Designing an antibody Fv against a Mycobacterium avium protein

The target is a replication-relaxation family protein from Mycobacterium avium, possibly a single domain of it: MTTPNTGGSDRLHVVLLRLLADHHNALTTAQLRDLATEDLDRVGGVPLVNEVVYRALRTLLRRGTVRRHRSGGRHVQWSLTPSGRAAVHTESRAQ

The starting Fv has a heavy chain (HC) and a light chain (LC), each numbered sequentially: VH: EVQLVESGGGLVQPGGSLRLSCAASGFDFNIYIIDWVRQAPGKGLEWVADVRNSDNKLIYNQRFKGRFTLSVDRSKNTLYLQMNSLRAEDTAVYYCARAHFTRKEILYWGQGTLVTVSS VL: DIQMTQSPSSLSASVGDRVTITCKASQDISDSLAWYQQKPGKAPKLLIYSGSNLKTGVPSRFSGSGSGTDFTLTISSLQPEDFATYYCQQVRSKPHTFGQGTKVEIK

Computed backbone of the complex, before any changes:
């Protein structure tokens, strides 16, 4: 019960950063939900829900690794910051 | 349910052209990678081309030397493979497939459509 | 282009046998390798991704190992439904080349 003190990214956080890095364009919360559900190979077939993904993205926003866009009056879109891009690179090498 | 349905195969003479269609459903067509893979009768699999739909990045196997061209109709969630200057060795079942976005292995395959290039 | 060489090209085995299929890449592909099973008249089906990860729903008798250039698919106890052709594919760099295939026949 130590999510705040895990010392590293939640697995969902890592996956979201990687998806944004690989996609090259901003993605909506719903698009990230669908991509992450597949990436995490959710056991039992229980997909991620938007609110869970949105909360994870808000945490990444607070950390300065993603930015949020509302251009065009459409759904909120997310993209990496330079800090987020660096974080993805470090995670890949540490594997 | 993710579905990929190929169509447009048939008999064509050498030097001819054919356009294959891949109709996609059950997922957000605009954010995934869609591949074409072919298999000559009794032979192995060969990667042909893919599109990253999020930014229309098209990558081709250079083996086909510009004879094959991809295009996308987003209003119909359909990927096309235009095949020109067809040769007998292009005879194959052509599969449309959806890859894992990050890792690139193929997760979903269509049923395939047969192209026969023969006099 | 990265060439993928599978061996053997075919084999015959009895139900219950341990079957091993190898795949060699012409250059380092890290763990960017997938294994597929294809039955006659059907599209291929993913078995293993990233060299050793079993796709959900695939029986545990299938396993993959290796990294770099040398990879192995193992069927620990061959079943009648495992009669098929098996392909490796590198997904490190495009074109995402396949091995030539290994046909597994029941003795």
């Amino acid at each position: 019960m130590t999510t705040p003190n895990t010392g590293g990214s939640d697995r969902l956080h890592v996956v979201l950063l990687r998806l944004l890095a690989d996609h090259h364009n901003a993605l909506t919360t719903a698009q990230l939900r669908d991509l992450a559900t597949e990436d995490l190979d959710r056991v039992g077939g229980v997909p991620l829900v938007n609110e869970v993904v949105y909360r994870a993205l808000r945490t990444l926003l607070r950390r300065g690794t993603v930015r949020r866009h509302r251009s065009g009056g459409r759904h909120v879109q997310w993209s990496l910051t330079p800090s987020g891009r660096a974080a993805v690179h470090t995670e890949s090498r540490a594997q | 349910e993710v579905q990929l349905v190929e169509s447009g195969g048939g008999l064509v003479q050498p030097g001819g052209s054919l356009r294959l269609s891949c109709a996609a459903s059950g997922f957000d067509f605009n954010i995934y990678i869609i591949d074409w893979v072919r298999q000559a009768p009794g032979k192995g699999l060969e990667w042909v081309a893919d599109v990253r739909n999020s930014d229309n990045k098209l990558i081709y196997n250079q083996r086909f030397k510009g004879r094959f061209t991809l295009s996308v109709d987003r209003s119909k969630n359909t990927l096309y493979l235009q095949m020109n200057s067809l040769r007998a060795e292009d005879t194959a079942v052509y599969y449309c497939a959806r890859a894992h976005f990050t890792r690139k292995e193929i997760l979903y395959w269509g049923q395939g459509t047969l192209v026969t290039v023969s006099s | 282009d990265i060439q993928m060489t599978q061996s053997p090209s075919s084999l015959s085995a009895s139900v219950g046998d341990r079957v091993t299929i190898t795949c060699k890449a012409s250059q380092d592909i890290s763990d960017s390798l997938a294994w597929y099973q294809q039955k006659p008249g059907k599209a291929p089906k993913l078995l293993i991704y990233s060299g050793s990860n079993l796709k959900t729903g695939v029986p545990s008798r299938f396993s993959g190992s290796g990294s770099g250039t040398d990879f192995t698919l193992t069927i620990s106890s061959l079943q009648p439904e495992d009669f098929a052709t098996y392909y490796c594919q590198q997904v490190r760099s495009k074109p995402h080349t396949f091995g030539q295939g290994t046909k597994v026949e029941i003795k």

All structures and outcomes here come from computation and not from experiment.

The first step makes HC R52N and S54Y, both in CDR-H2, after which the binder likely binds more loosely. HC Arg52 hydrogen-bonds to target His24, whereas the shorter asparagine makes no steady contact. HC Ser54 rests against target His23 and bonds through its backbone to Asn25; tyrosine spreads over His23, Asn25 and Leu27 and bonds to the Asn25 backbone. Elsewhere, HC Arg103 gains a salt bridge to target Asp39, but HC Ile31 loses its backbone bond to target His23 and HC His100 leaves target Asp39. Either edit could be responsible, and the starting design remains the current lead.

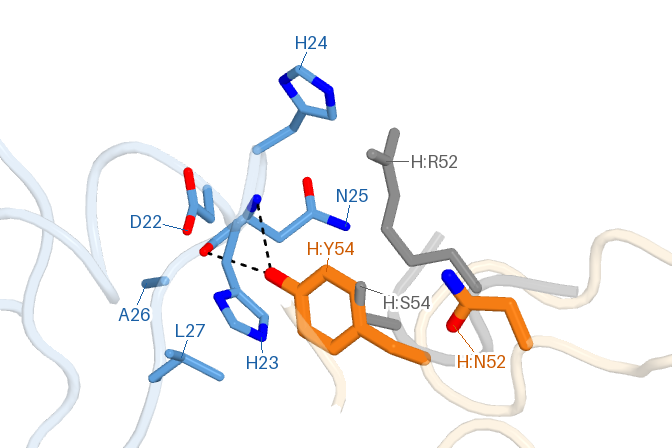
HC S54Y and R52N near target His23, His24, Asn25 and Leu27, with old side chains gray, new ones orange and target residues blue. These views use one predicted model apiece and draw its polar contacts as dashes; the text counts only contacts that most of the models share.

Next come HC R52L and, in CDR-H3, HC F101K. Predicted binding by this variant trails the current lead by a wide margin. Leucine cannot make the side-chain hydrogen bond of HC Arg52, and lysine replaces a flat ring that lies against target Asp22 and His23. The variant settles into no reliable binding position, so its contacts are unknown.

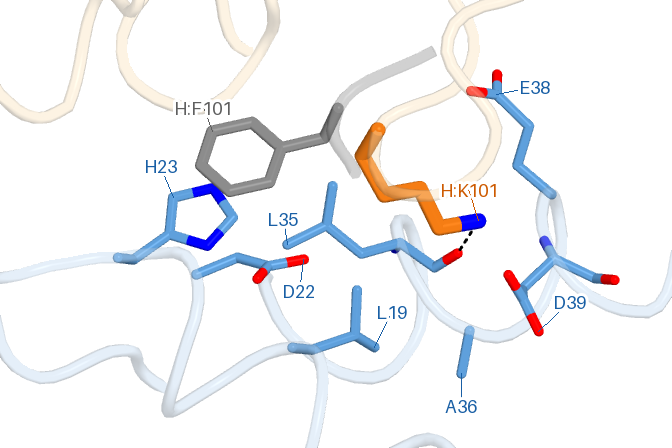
HC F101K with target Leu19, Asp22, His23 and Leu35.

Following HC I31P in CDR-H1 and HC R52H, the binder is expected to bind much less tightly. HC Ile31 packs against target His23, Gln31 and Leu35, and its backbone bonds to His23. Proline restricts backbone shape, while histidine lacks the reach of arginine. Either could disturb the hold on the target's histidines, though the modelled complex is too uncertain to tell.

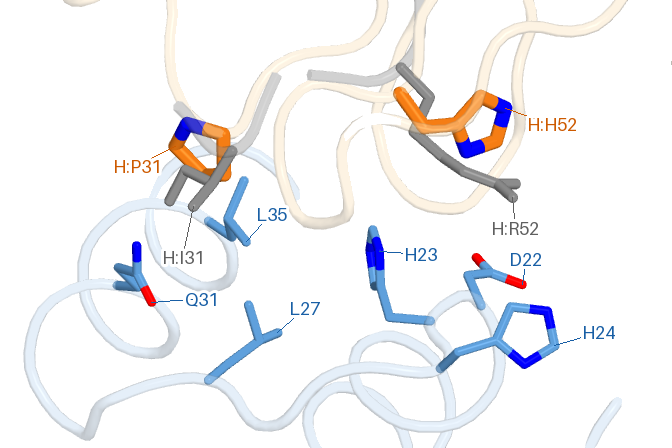
HC I31P and R52H beside target His23, His24, Gln31 and Leu35.

If the binder acquires HC L107N alone, in CDR-H3, the complex is predicted to be less stable. Leucine packs against target Glu38, and with asparagine no dependable docking emerges. A glutamate has a nonpolar stem as well as a charged tip, so a hydrophobic neighbour may suit it better than a small polar one.

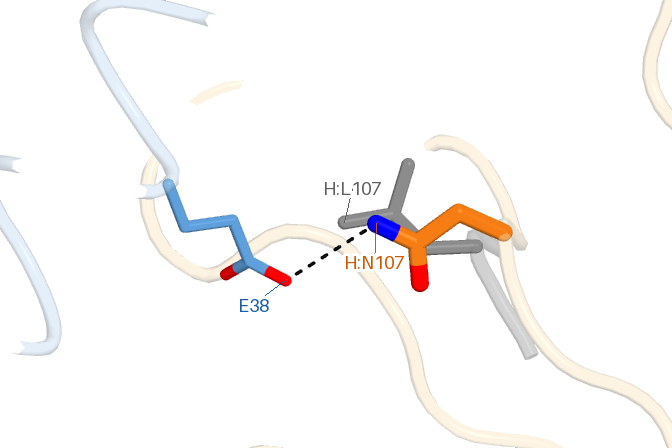
HC L107N next to target Glu38.

A binder carrying HC S54L, F101R and T102G, with LC T56V in CDR-L2, underperforms the current lead in predicted binding. HC Arg101 forms salt bridges to target Asp22 and Asp39, touches Leu19 and bonds through its backbone to Glu38, while HC Arg103 pairs with target Asp41. But HC Leu54 keeps only the packing on target His23, HC Gly102 gives up threonine's contact with target Arg18, and LC Val56 trades a hydrogen bond to target Asp41 for packing on Gly44. The HC Ile31 backbone bond and HC His100 packing also go. New salt bridges apparently do not repay these losses.

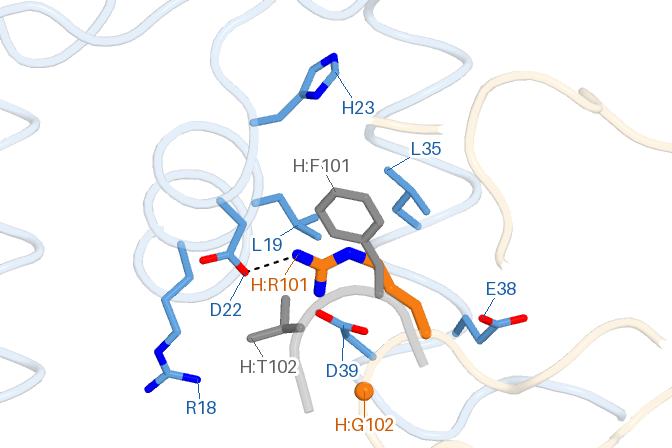
HC F101R and T102G among target Arg18, Leu19, Asp22, His23 and Asp39.

The next step combines HC D55W in CDR-H2, HC T102V, LC Y49F in the framework and LC K55H in CDR-L2. On this prediction, they would make binding weaker. HC Trp55 packs on target His24, which aspartate only grazed. HC Val102 leaves target Arg18 and just brushes Leu19 and Asp39. LC Tyr49 and Lys55 both lay at the edge of target Asp41; phenylalanine instead packs on target Arg42, and histidine finds no lasting partner. Losing hydroxyls and a positive charge near acidic residues may outweigh the added packing.

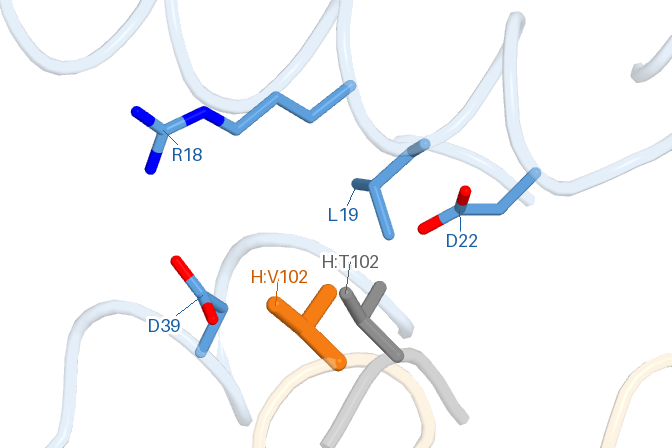
HC T102V with target Arg18, Leu19, Asp22 and Asp39.

After HC I31T, H100K, F101L and T102D, the binder likely binds far more loosely. These edits rewrite the packing on target His23 and Leu35 and the CDR-H3 stretch facing target Arg18, Asp22 and Asp39. The new aspartate might be repelled by those acids, but without a trustworthy structure the cause stays open.

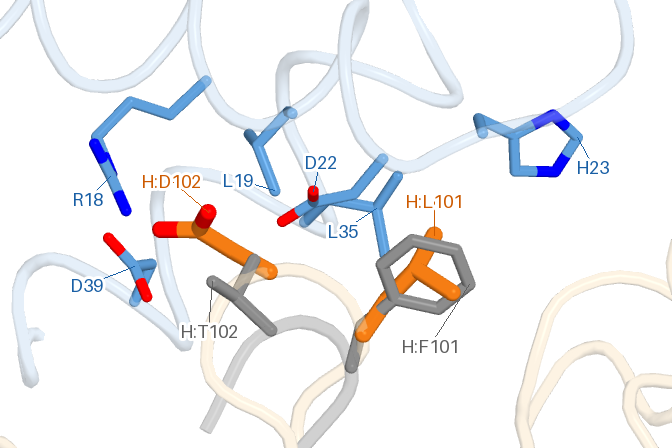
HC T102D and F101L near target Arg18, Asp22, His23 and Asp39.

With HC I31V and Y32G in CDR-H1 and HC L107I and Y108P in CDR-H3, computed binding falls far behind the current lead, and the binder's placement is unclear. Glycine removes the ring that rests on target Leu35, and valine shortens its neighbour. The other edits alter the side chains beside target Glu38, with proline also constraining the loop. Both lost packing and changed loop shape are plausible causes.

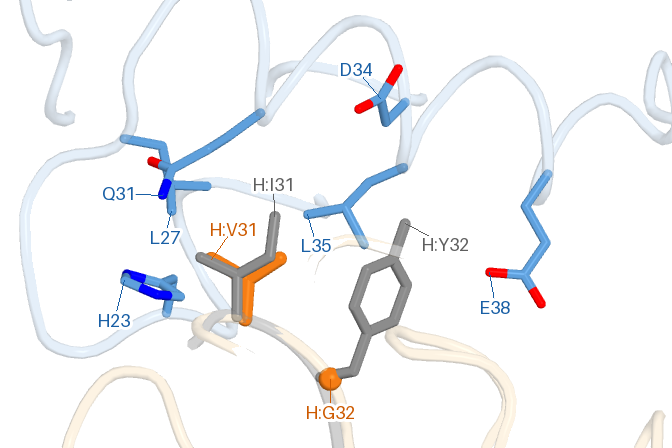
HC I31V and Y32G facing target His23, Gln31 and Leu35.

Following HC Y108H alone, the binder is expected to bind less tightly. Both rings only skim target Glu38, and LC Thr56 even gains a backbone bond to target Asp41. The contacts do not explain this result.

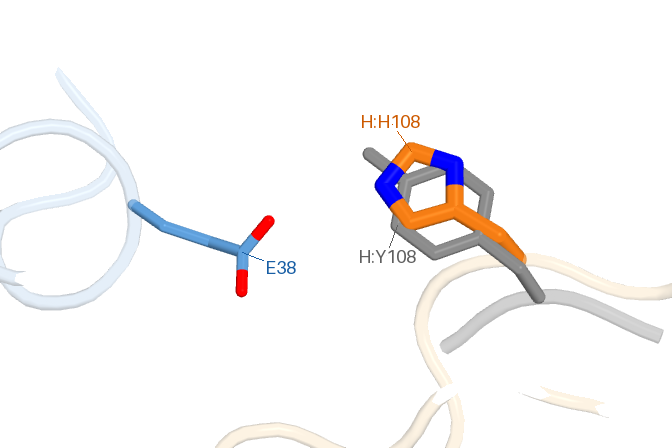
HC Y108H beside target Glu38.

If the binder acquires HC S54D alone, the complex is predicted to be more stable. Aspartate keeps serine's packing on target His23 and backbone bond to Asn25, and adds a hydrogen bond to the His24 backbone. Nearby, HC Arg52 now bonds to the target Asp22 backbone, and HC Asp55 packs on target His24. A short carboxylate is a good acceptor for a backbone NH, and it probably helps seat CDR-H2 against this target loop. This variant becomes the current lead.

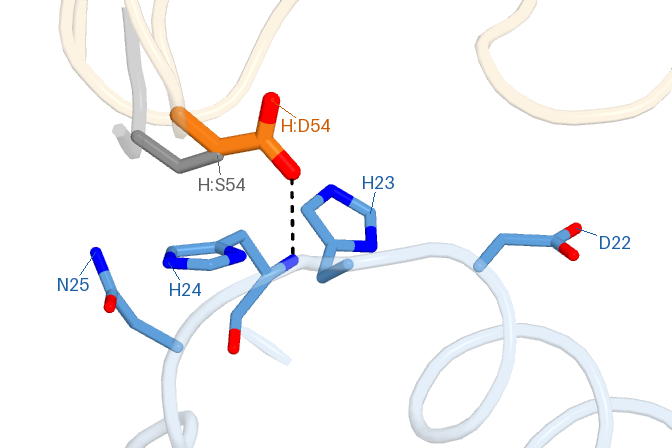
HC S54D with target Asp22, His23, His24 and Asn25.

A binder carrying HC I33S in CDR-H1, HC L58P in CDR-H2, HC F101K and LC H96L in CDR-L3 greatly underperforms the current lead in predicted binding. Of the replaced residues, only HC Phe101 steadily touches the target, at Asp22 and His23. As before with this lysine, no convincing complex forms. That casts suspicion on it, although the other edits could distort the loops.

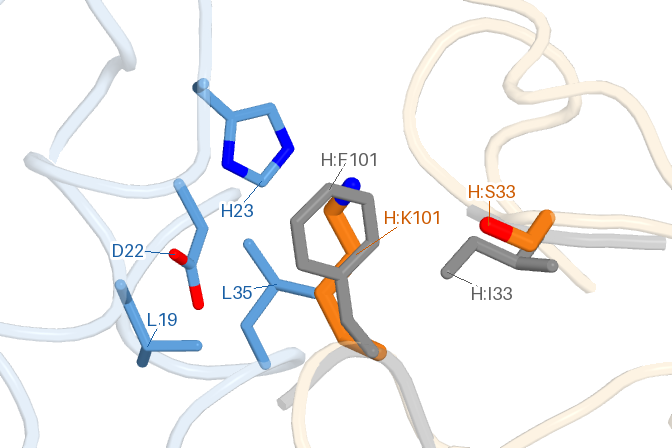
HC F101K and I33S, with target Leu19, Asp22, His23 and Leu35.

Now take HC D55N, H100D, F101N and R103N. On this prediction, they would make binding much weaker, and they leave the docking unresolved. In the current lead, HC Asp55 touches target His24, HC His100 packs on target Glu38 and Asp39, and HC Arg103 bonds to the target Asp39 backbone. Adding an acid and removing an arginine here probably creates a charge mismatch, and the HC Phe101 ring is lost as well.

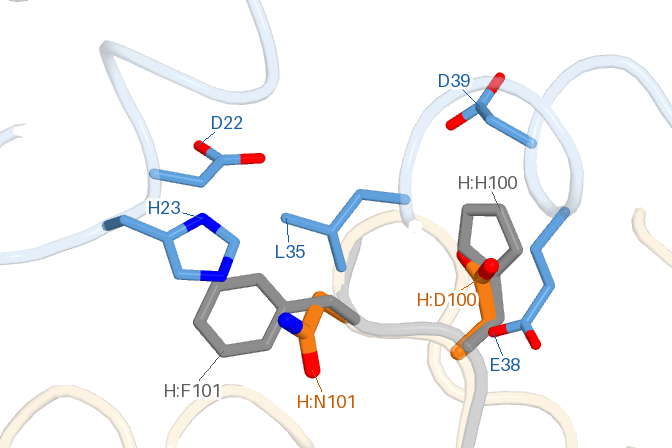
HC F101N and H100D, laid onto the earlier design's pose, near target Asp22, His23, Glu38 and Asp39.

After HC Y32I and D54H, the binder likely binds far more loosely. Isoleucine replaces the ring on target Leu35, and histidine replaces the carboxylate bonded to the target His24 backbone. Each change could loosen an anchor, but the variant cannot be placed well enough to say which matters.

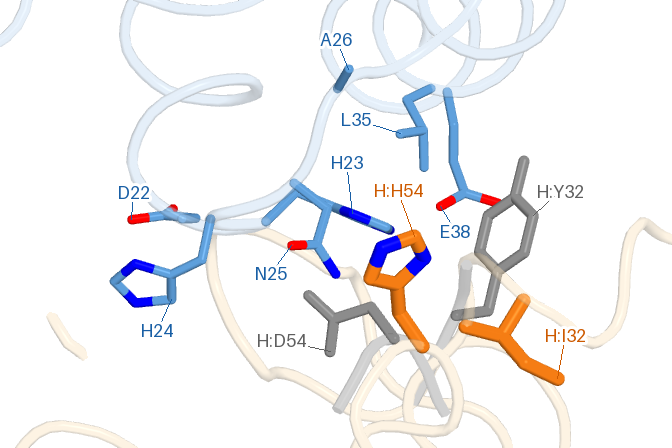
HC D54H and Y32I with target His23, His24, Asn25 and Leu35.

With HC R52Y and R103M, plus LC L54Y and T56S in CDR-L2, modelled binding trails the current lead badly and no clear binding position appears. The lost arginines bond to the backbone of target Asp22 and Asp39, respectively. LC Leu54 only grazes target Asp41, whereas LC Thr56 bonds to it through both backbone and side chain. Serine keeps a hydroxyl, so losing positive charge against an acidic surface seems the likelier cause, though that remains an inference.

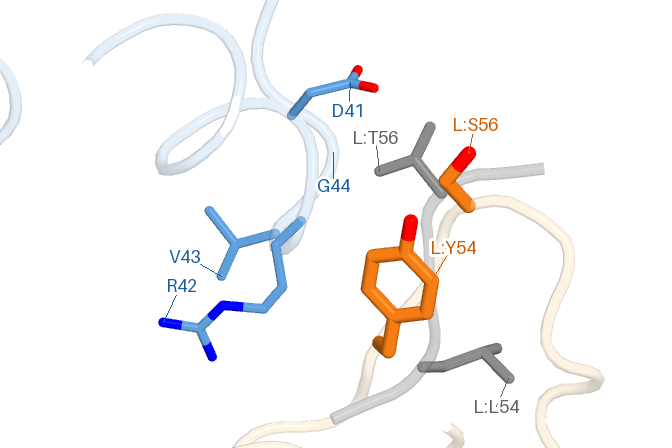
LC T56S and L54Y alongside target Asp41, Arg42, Val43 and Gly44.

Following HC H100N and, in CDR-L1, LC S32Y, the binder is expected to bind much more tightly. Where HC His100 packed on target Glu38 and Asp39, asparagine hydrogen-bonds to Asp39. HC Leu107 gains packing on target Val43 and LC Lys55 bonds to that residue's backbone, while HC Thr102 loses a bond to target Asp22. A compact neutral donor may let the binder settle closer. LC position 32 makes no steady target contact before or after, but an indirect contribution cannot be excluded. Both edits enter the current lead.

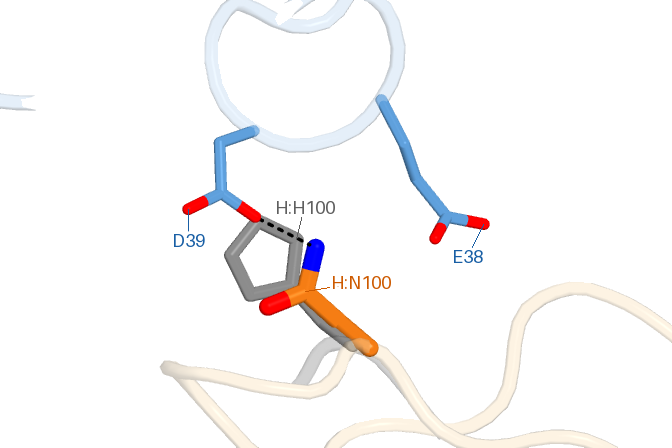
HC H100N next to target Glu38 and Asp39.

If the binder acquires HC Y32W and I34F in CDR-H1, HC D55N, and LC S30R in CDR-L1, the complex is predicted to be more stable. Tyrosine at HC 32 packed on target Leu35; the broader tryptophan covers Asp34, Leu35 and Glu38, and HC Phe101 now reaches target Leu35 too. HC Asn55 touches target His24 as aspartate did, and HC 34 and LC 30 remain without steady target contacts. Better coverage of the target helix is a plausible explanation, but tryptophan is not tested alone. All these edits are carried forward.

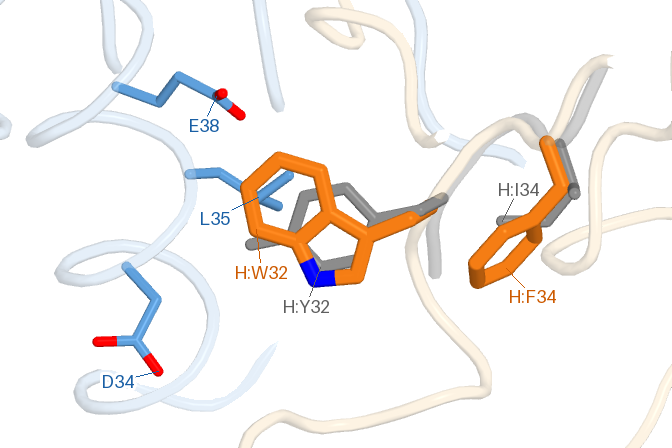
HC Y32W and I34F, with target Asp34, Leu35 and Glu38.

A binder carrying HC Y108R roughly matches the current lead in predicted binding. Tyrosine brushes target Glu38 and Val43, and arginine only brushes Glu38, forming no salt bridge. An opposite charge nearby seems insufficient by itself, and the edit is not kept.

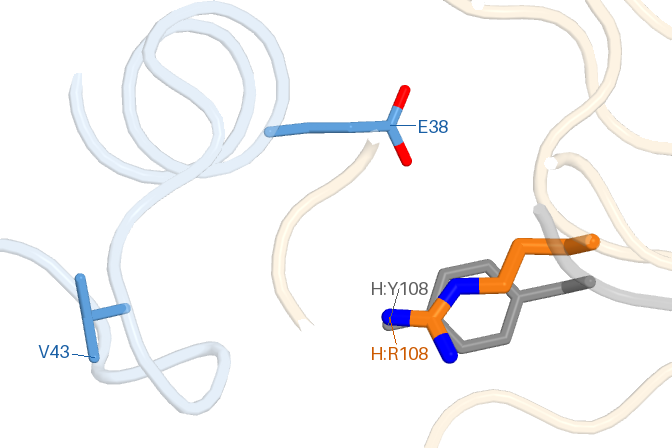
HC Y108R near target Glu38 and Val43.

The best design overall carries HC Y32W, I34F, S54D, D55N and H100N with LC S30R and S32Y. It has a confidently modelled interface and is predicted to bind far better than the starting Fv.

Its sequence is: VH: EVQLVESGGGLVQPGGSLRLSCAASGFDFNIWIFDWVRQAPGKGLEWVADVRNDNNKLIYNQRFKGRFTLSVDRSKNTLYLQMNSLRAEDTAVYYCARANFTRKEILYWGQGTLVTVSS VL: DIQMTQSPSSLSASVGDRVTITCKASQDIRDYLAWYQQKPGKAPKLLIYSGSNLKTGVPSRFSGSGSGTDFTLTISSLQPEDFATYYCQQVRSKPHTFGQGTKVEIK

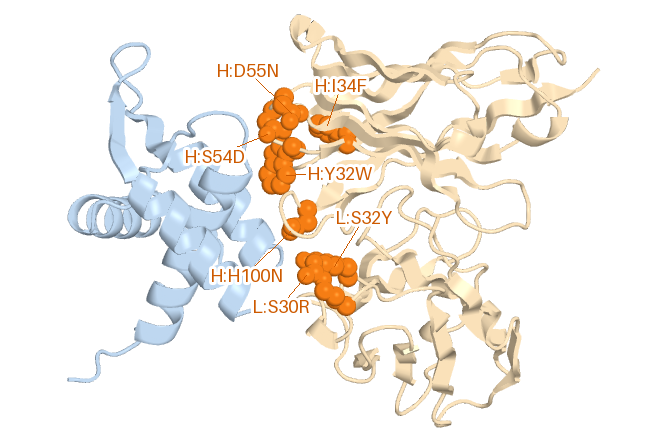
The whole final complex, with the target pale blue, the binder pale orange and side chains that differ from the start as orange spheres.

What does this target want from a binder? From target Asp22 to Asn25, the predictions favor hydrogen bonds to the backbone, supplied by a long donor at HC Arg52 and a short acceptor at HC Asp54. Over target His23 and Leu35, they favor hydrophobic and aromatic side chains: HC Ile31, Trp32 and Phe101. HC Leu107 adds nonpolar packing on target Glu38 and Val43.

The target's acidic stretch is best met with donors and well-placed positive charges. In the final model, HC Arg98 pairs with target Glu38, HC Thr102 and Arg103 hold target Asp39, and LC Tyr49, Lys55 and Thr56 surround target Asp41. A neutral amide at HC 100 accompanies the largest predicted gain, although its direct bond does not persist in that model.

The predictions argue against asparagine at HC 107 and histidine at HC 108, each tested alone. On the weaker evidence of combined edits, they also discourage replacing HC Ile31, Arg52 or Phe101, removing the aromatic ring at HC 32, putting prolines in the binding loops, and adding acids to CDR-H3 where it faces the target's own.